Client: How does a small binder hold a site where greasy side chains lie right beside acidic ones? Covering the first is usually favorable, but taking water from the second is costly. My target is a 3'-5' exonuclease from Flavobacteriales, possibly just one domain of it.

Target sequence: MYDKNKIVILDLEATCWEQNSSYQRSLSEIIEIGVCVLDINTGGITQNEGILVKPFKSEVSAFCTELTTLTQEMLDTKGVTLSEACMILREEYKTETLVWASYGEYDKKMLENQCRKWSILYPMNDNHINVKYVFLCT

Starting binder, 76 residues: MTAEEAYKKLEKALKRLENNDPKKGRKGRDFLYFIAYGVIIKILFDDDDDDEELKKELLAAWKRLPKALRKAFKKI

In silico complex, binder last:
């Protein structure tokens, strides 16, 4: 049953480097999908998780660990594949039907690009809210 | 939920982000709360054009975050 009062909130972390060259950005891979469900009538937040994701080829740099607190060991021991993470999103968060939101367009584009790159079925629908614009009034 | 209630919750999330050393804890949960209450505020702004003071207060709260932390959220 579609619940029009629920919005999925999503925030990605990805491998990153201090230099952040175009080549390094092309190597970036999702390592955590922060996700929760917001009830827009009550302001209640449920199902708040950080889904740890094993990168296919990228490694967690010291710079990345400083920004995200994620280590290679955490991903190796507790991470799921990106395919498994997308299945969790579809099945437990109903992301194919619920409106979803992120800060900025980067997370939407990153997930789209990673799913395309690794031949994974994209789990989100087209009804996306970009919250960044609340803060661009100046 | 009212605009004032949403603002208070968002300010609380921002204060928690200000007080967290990015290196010491999981900032992701606090950022999810920030995004979530931003959604509520966006919906309220779309319904009420008279909330410009609330927008100004939210921007001021956002600018109080350390520059390094704002850059981390914007993926600079």
């Amino acid at each position: 049953m579609y619940d029009k009062n629920k919005i999925v909130i999503l925030d990605l972390e990805a491998t990153c480097w201090e230099q952040n060259s175009s080549y390094q950005r092309s190597l970036s891979e999702i390592i955590e999908i922060g996700v929760c469900v917001l009830d827009i009538n009550t302001g209640g937040i449920t199902q708040n998780e950080g889904i740890l994701v094993k990168p296919f080829k990228s490694e967690v740099s010291a710079f990345c660990t400083e920004l995200t607190t994620l280590t290679q060991e955490m991903l190796d021991t507790k991470g799921v594949t990106l395919s498994e993470a997308c299945m969790i999103l579809r099945e437990e968060y109903k992301t194919e039907t619920l409106v979803w939101a992120s800060y900025g367009e980067y997370d939407k584009k990153m997930l789209e690009n990673q799913c395309r790159k690794w031949s994974i079925l994209y789990p989100m629908n087209d009804n996306h809210i970009n919250v960044k614009y609340v803060f661009l009034c100046t | 939920m009212t605009a004032e209630e949403a603002y208070k919750k968002l300010e609380k999330a921002l204060k928690r982000l200000e007080n967290n050393d990015p290196k010491k804890g999981r900032k992701g949960r606090d950022f999810l709360y920030f995004i979530a209450y931003g959604v509520i505020i966006k919906i309220l702004f779309d319904d009420d054009d008279d909330d410009e003071e609330l927008k100004k207060e939210l921007l001021a709260a956002w600018k109080r975050l350390p520059k390094a932390l704002r850059k981390a959220f914007k993926k600079i």

Consultant: Every structure and binding effect here is a model's prediction, presumably a reasonable guess, and none is measured. The binder's second helix lies across the target's hydrophobic I9, L38 and I45 and reaches Y103, V131 and F135. Target acids D11, E13 and E49 are nearby. Each mutant is compared with the parent sequence, meaning the best binder so far.

Client: What do the binder swaps P22A and F31L do?

Consultant: They are predicted to bind worse. Loop residue P22 only grazes target T69, while F31, in the second helix, rests against target D11 and Y103. The mutant has no reliable placement. Losing the aromatic ring or loosening the loop could be responsible.

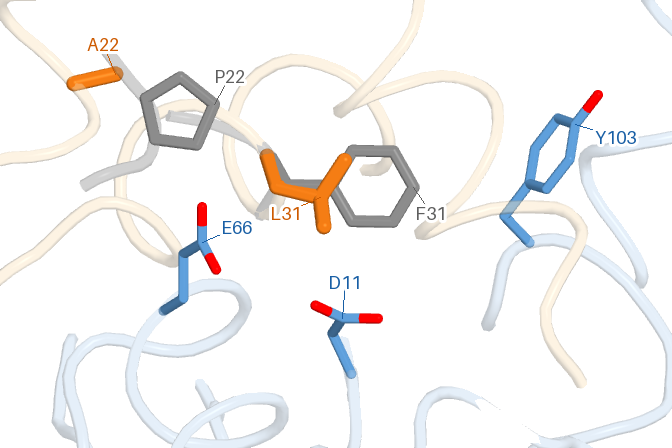
F31L and P22A near target D11, E66 and Y103, with old side chains gray, new ones orange and target residues blue. The close-ups each come from a single predicted structure, whose polar contacts are dashed; the text follows the consensus of the predictions, so the two can differ.

Client: And L32R with Y33R, both in the second helix?

Consultant: Computed binding goes up, and this becomes the parent sequence. Like the leucine, R32 lies on target I9 and G34 through C36, but it also reaches D11 and hydrogen bonds to N48 and the E49 backbone. R33 keeps the tyrosine's contact with target I45. Binder R29 gains a salt bridge to target E49 and a hydrogen bond to the N48 backbone. Arginine plausibly suits this boundary by pairing a greasy stem with a polar tip, though the swaps share the credit.

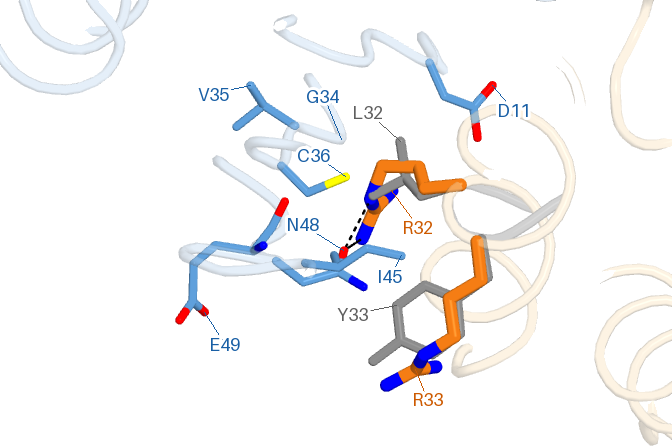
L32R and Y33R beside target D11, C36, I45, N48 and E49.

Client: What about F31L with R32N?

Consultant: Predicted binding is weaker. L31 loses target Y103 and just brushes D11 and E13. N32 retains the hydrogen bonds to target N48 and E49, but of the arginine's packing only G34 remains. Binder F34 and I35 also lose some contacts. Those hydrogen bonds alone seem insufficient.

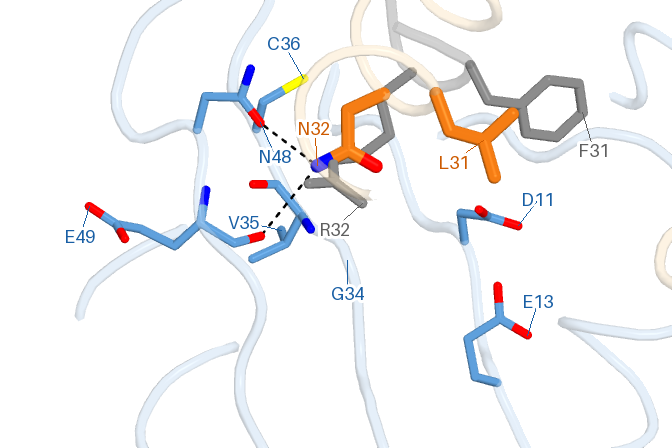
R32N and F31L among target D11, E13, G34, N48 and E49.

Client: Suppose we combine R33Y, I35W, Y37S and W62Y?

Consultant: That is expected to hurt badly, and no dependable pose emerges. In the parent sequence, R33 and Y37 cover target I45, I35 nestles among I9, S102, Y103 and V131, and third-helix W62 meets Y103. Tryptophan may overcrowd the space at 35, but I can't separate the swaps.

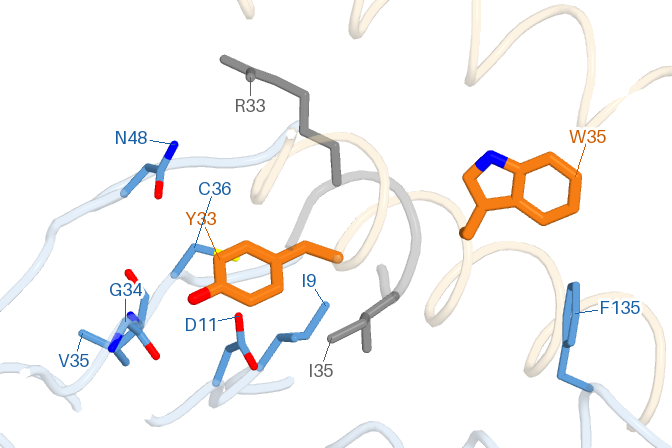
R33Y and I35W with target I9, D11, N48 and F135.

Client: How does Y37R fare by itself?

Consultant: It is predicted to be very damaging. Y37 lies against target I45, and with arginine the model cannot settle on a complex. I infer that this hydrophobic spot prefers a broad ring to a flexible, charged chain.

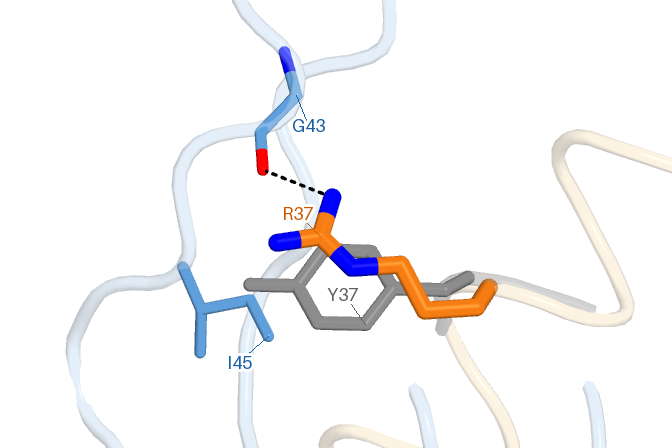
Y37R next to target G43 and I45.

Client: What happens with K23H, R32M, K42R and L58I?

Consultant: Computed binding drops sharply, leaving no trustworthy pose. In the parent sequence, K23 skims target T69, K42 meets I129 and V134, and third-helix L58 touches F135. Methionine cannot reproduce R32's hydrogen bonds, but the starting leucine holds a pose without them, so the other swaps may matter too.

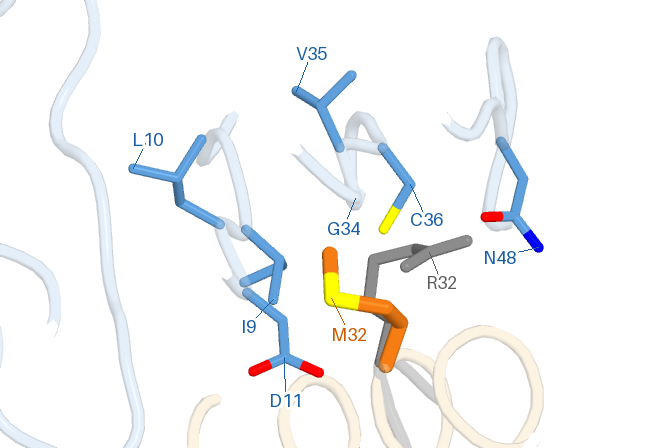
R32M near target I9, D11, C36 and N48.

Client: And Y37I together with K75N?

Consultant: The mutant is predicted to bind far worse, with no convincing placement. Tail residue K75 has only glancing contact with target L12 and D107, so I suspect the loss of Y37's ring from target I45. If so, being hydrophobic is not enough there, although K75N also removes a charge near an acid.

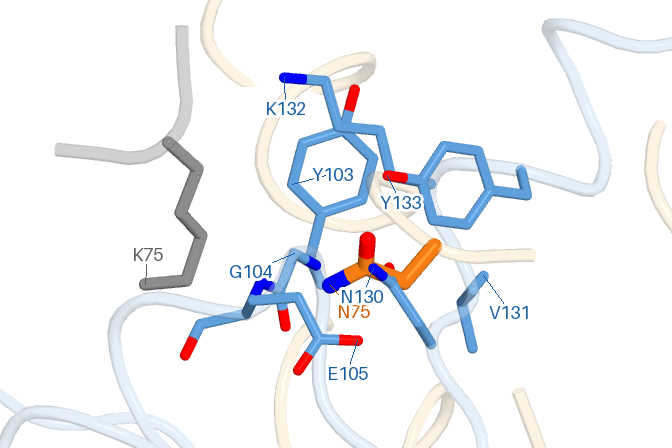
K75N, with the mutant laid onto the earlier design's pose, near target Y103, E105 and K132.

Client: What does R32N do alone?

Consultant: Predicted binding is much weaker, and the pose becomes uncertain. Asparagine is neutral and probably too short to cover target I9 and C36 as arginine does. Oddly, it fares less badly alongside F31L, which the contacts don't explain.

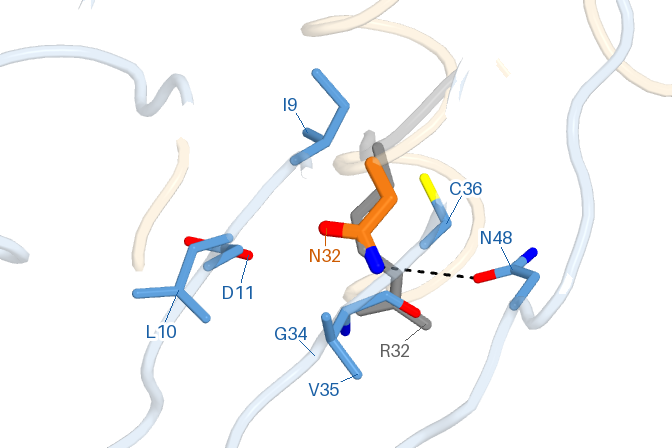
R32N beside target I9, D11, C36 and N48.

Client: How about R29F and F31L?

Consultant: These are expected to hurt greatly, and no firm pose is found. Phenylalanine cannot make R29's salt bridge to target E49 or its side-chain hydrogen bonding, while leucine removes the ring facing target Y103. Either loss could contribute.

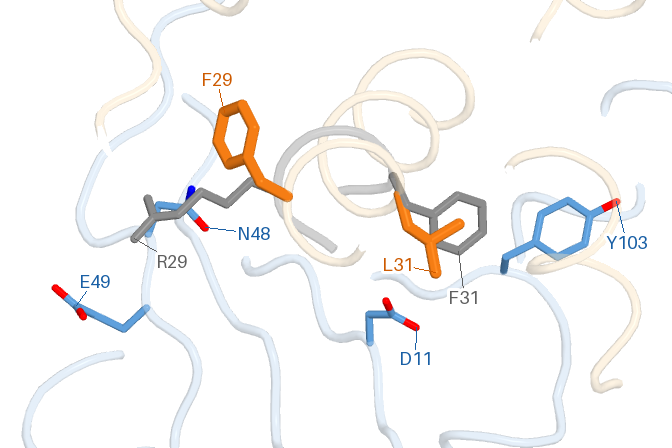
R29F and F31L with target D11, N48, E49 and Y103.

Client: What comes of K42L and A72G?

Consultant: They are predicted to be advantageous, and both enter the parent sequence. Position 42, late in the second helix, shifts from target I129 and V134 to V134 and F135, an oily surface that plausibly prefers leucine to lysine. G72 gives up the alanine's faint contact with target E13 and L67. Binder L65 gains target Y103, though F34 loses it and M1 loses a hydrogen bond to target N41. Neither swap is tested alone.

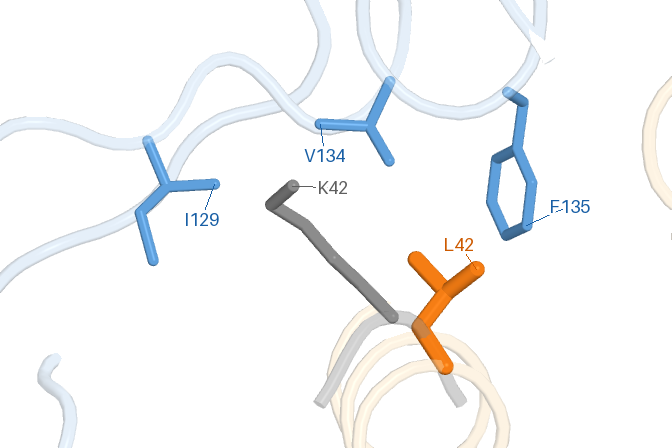
K42L against target I129, V134 and F135.

Client: And I40T?

Consultant: Computed binding rises, so the parent sequence takes T40. Binder I40 packs against target L38, I40 and G43, whereas the smaller, more polar threonine merely brushes L38 and G43. The contacts don't explain the gain.

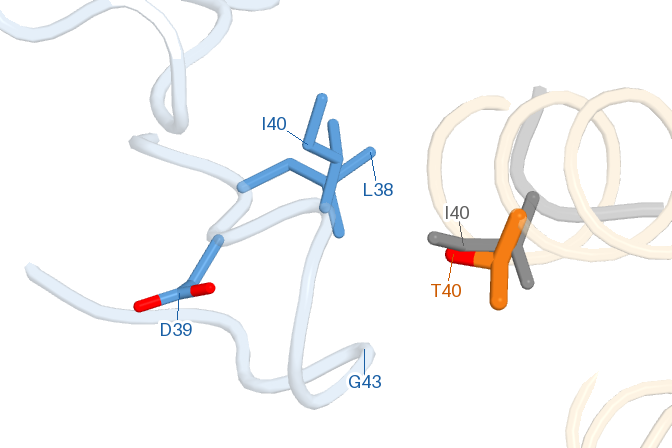
I40T near target L38, D39, I40 and G43.

Client: What about R29Y with F73Y?

Consultant: The pair is predicted to be tolerated, with little change, and is not kept. Y29 stays on target N48 but loses the E49 salt bridge. In the tail, F73 has no lasting contact, whereas Y73 settles against target E13, C16, L67 and Y106. Binder K74 also pairs with target D11. A loss and a gain may be cancelling.

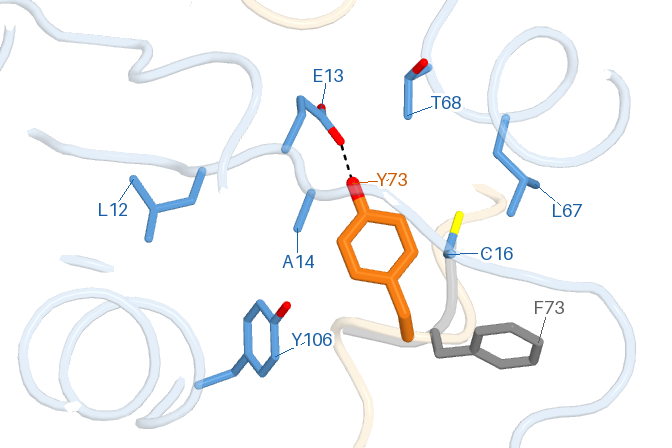
F73Y among target E13, C16, L67 and Y106.

Client: How does R33Y do on its own?

Consultant: It is predicted to bind much worse. Both side chains touch target I45, but with tyrosine, binder R29 loses its packing and backbone hydrogen bond with target N48, along with the E49 salt bridge. R29 gains its salt bridge in the mutant that introduces R33, so R33 probably helps position it, one helical turn away.

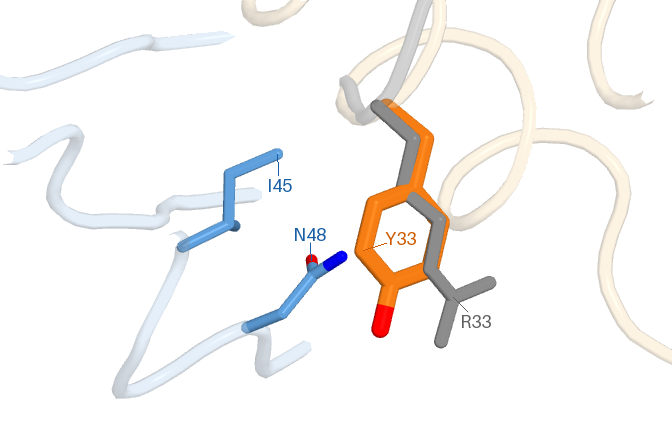
R33Y beside target I45 and N48.

Client: And R32Y?

Consultant: Computed binding falls steeply, and no credible pose remains. In this parent sequence R32 forms a salt bridge with target D11, besides its packing and its hydrogen bonds to N48 and E49. A rigid, neutral ring probably can neither follow that path nor compensate the acid.

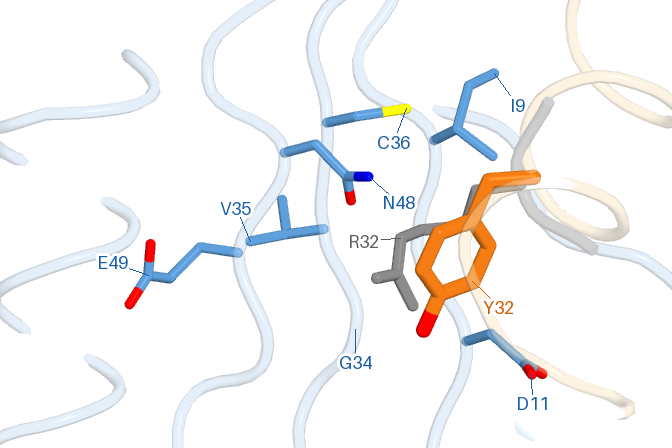
R32Y with target I9, D11, C36, N48 and E49.

Client: What if we make R29Q, F31L, R33Q and L65F?

Consultant: That is expected to hurt. Q29 still touches target N48 but lacks the hydrogen bonds and the E49 salt bridge, and L31 keeps target D11 while losing Y103. Q33 and third-helix F65 retain their predecessors' partners, target I45 and Y103 respectively. The visible losses are at 29 and 31, though no swap is isolated.

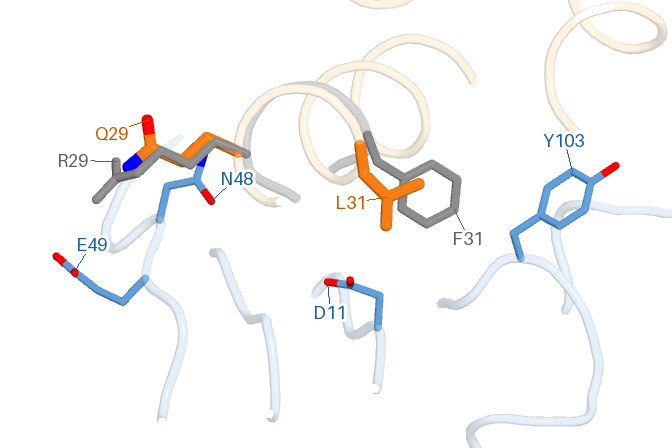
R29Q and F31L near target D11, N48, E49 and Y103.

Client: What do F45L and L59Y change?

Consultant: Predicted binding is about the same, and the parent sequence stays. Loop position 45 has no stable target contact with either residue. In the third helix, L59 packs against target F135 while tyrosine only skims it, suggesting that this contact is peripheral.

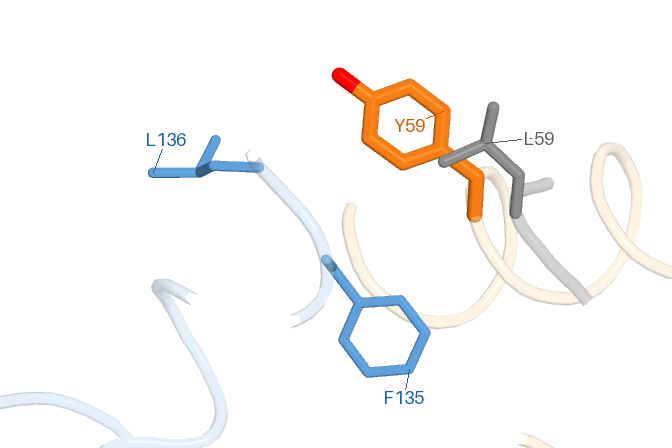
L59Y beside target F135 and L136.

Client: How about G38A, T40I, W62K and F73Y?

Consultant: The set is expected to help, and it all passes into the parent sequence. A38 puts a methyl against target V131 and F135, where glycine makes no steady contact; alanine also generally favors helices. I40 restores packing on target L38. Position 62 moves from target Y103 and V131 to F135. Y73, unlike phenylalanine, hydrogen bonds to target E13 and lies against C16 and Y106. The pose shifts, with binder F34 gaining target Y103 and F135, and I35 regaining S102. No single swap can claim the gain, and isoleucine need not beat threonine at 40.

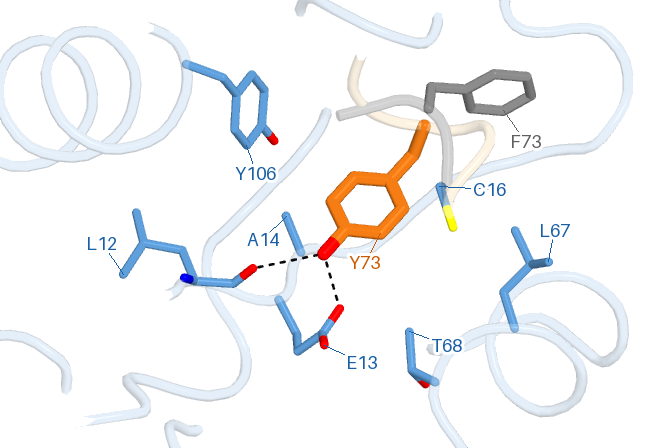
F73Y with target E13, C16, L67 and Y106.

Client: And I41V?

Consultant: Computed binding hardly moves, so it is not adopted. Binder I41, in the second helix, has no persistent target contact, and valine only grazes target V134. Removing a methylene there seems to matter little.

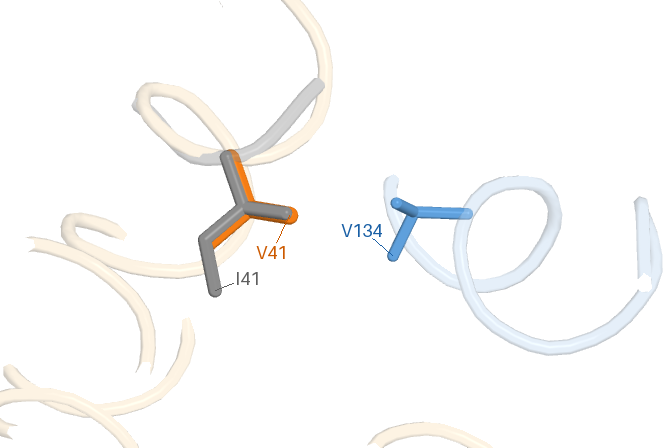
I41V near target V134.

Client: Which design comes out best overall?

Consultant: The one carrying L32R, Y33R, G38A, K42L, W62K, A72G and F73Y. It is predicted to bind far better than the start, with a confidently modelled interface.

Final binder: MTAEEAYKKLEKALKRLENNDPKKGRKGRDFRRFIAYAVIILILFDDDDDDEELKKELLAAKKRLPKALRKGYKKI

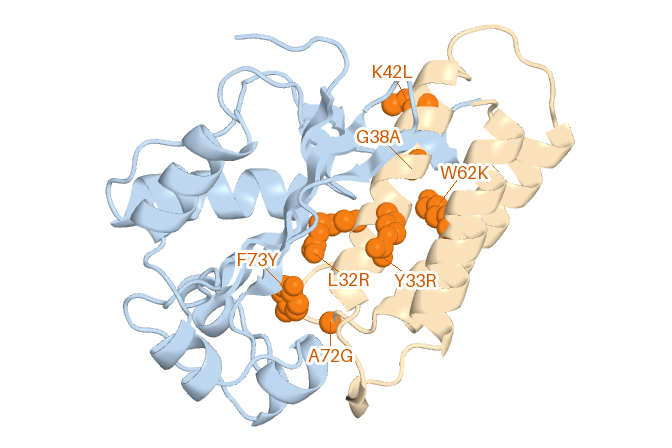
The whole final complex, with the target pale blue, the binder pale orange and side chains that differ from the start as orange spheres.

Client: So what does this target want from a binder?

Consultant: The predictions favor a helix with a hydrophobic face and arginines at its edge. Binder I35, A36 and V39 cover the surface formed by target I9, L38 and V131, while F31 and F34 set rings against target Y103. Small A38 and aliphatic L42 suit the target's V131, V134 and F135 patch, although both arrive with other swaps.

The clearest single-swap evidence supports binder R32, long enough to bridge greasy and polar ground; R33, which seems to keep R29 on target N48 and E49; and Y37 against target I45. In the final model, the binder's tail meets the target's acids: R70 with E66, K71 with D11 and E13, K74 with D11 and D107, and Y73 with E13. How much each adds is untested.

Binder positions 40, 41, 45 and 59 look more forgiving. The predictions argue against asparagine or tyrosine at 32, tyrosine at 33 and arginine at 37. Less firmly, they discourage other replacements for Y37, leucine at 31, and giving up R29's charge without a gain elsewhere.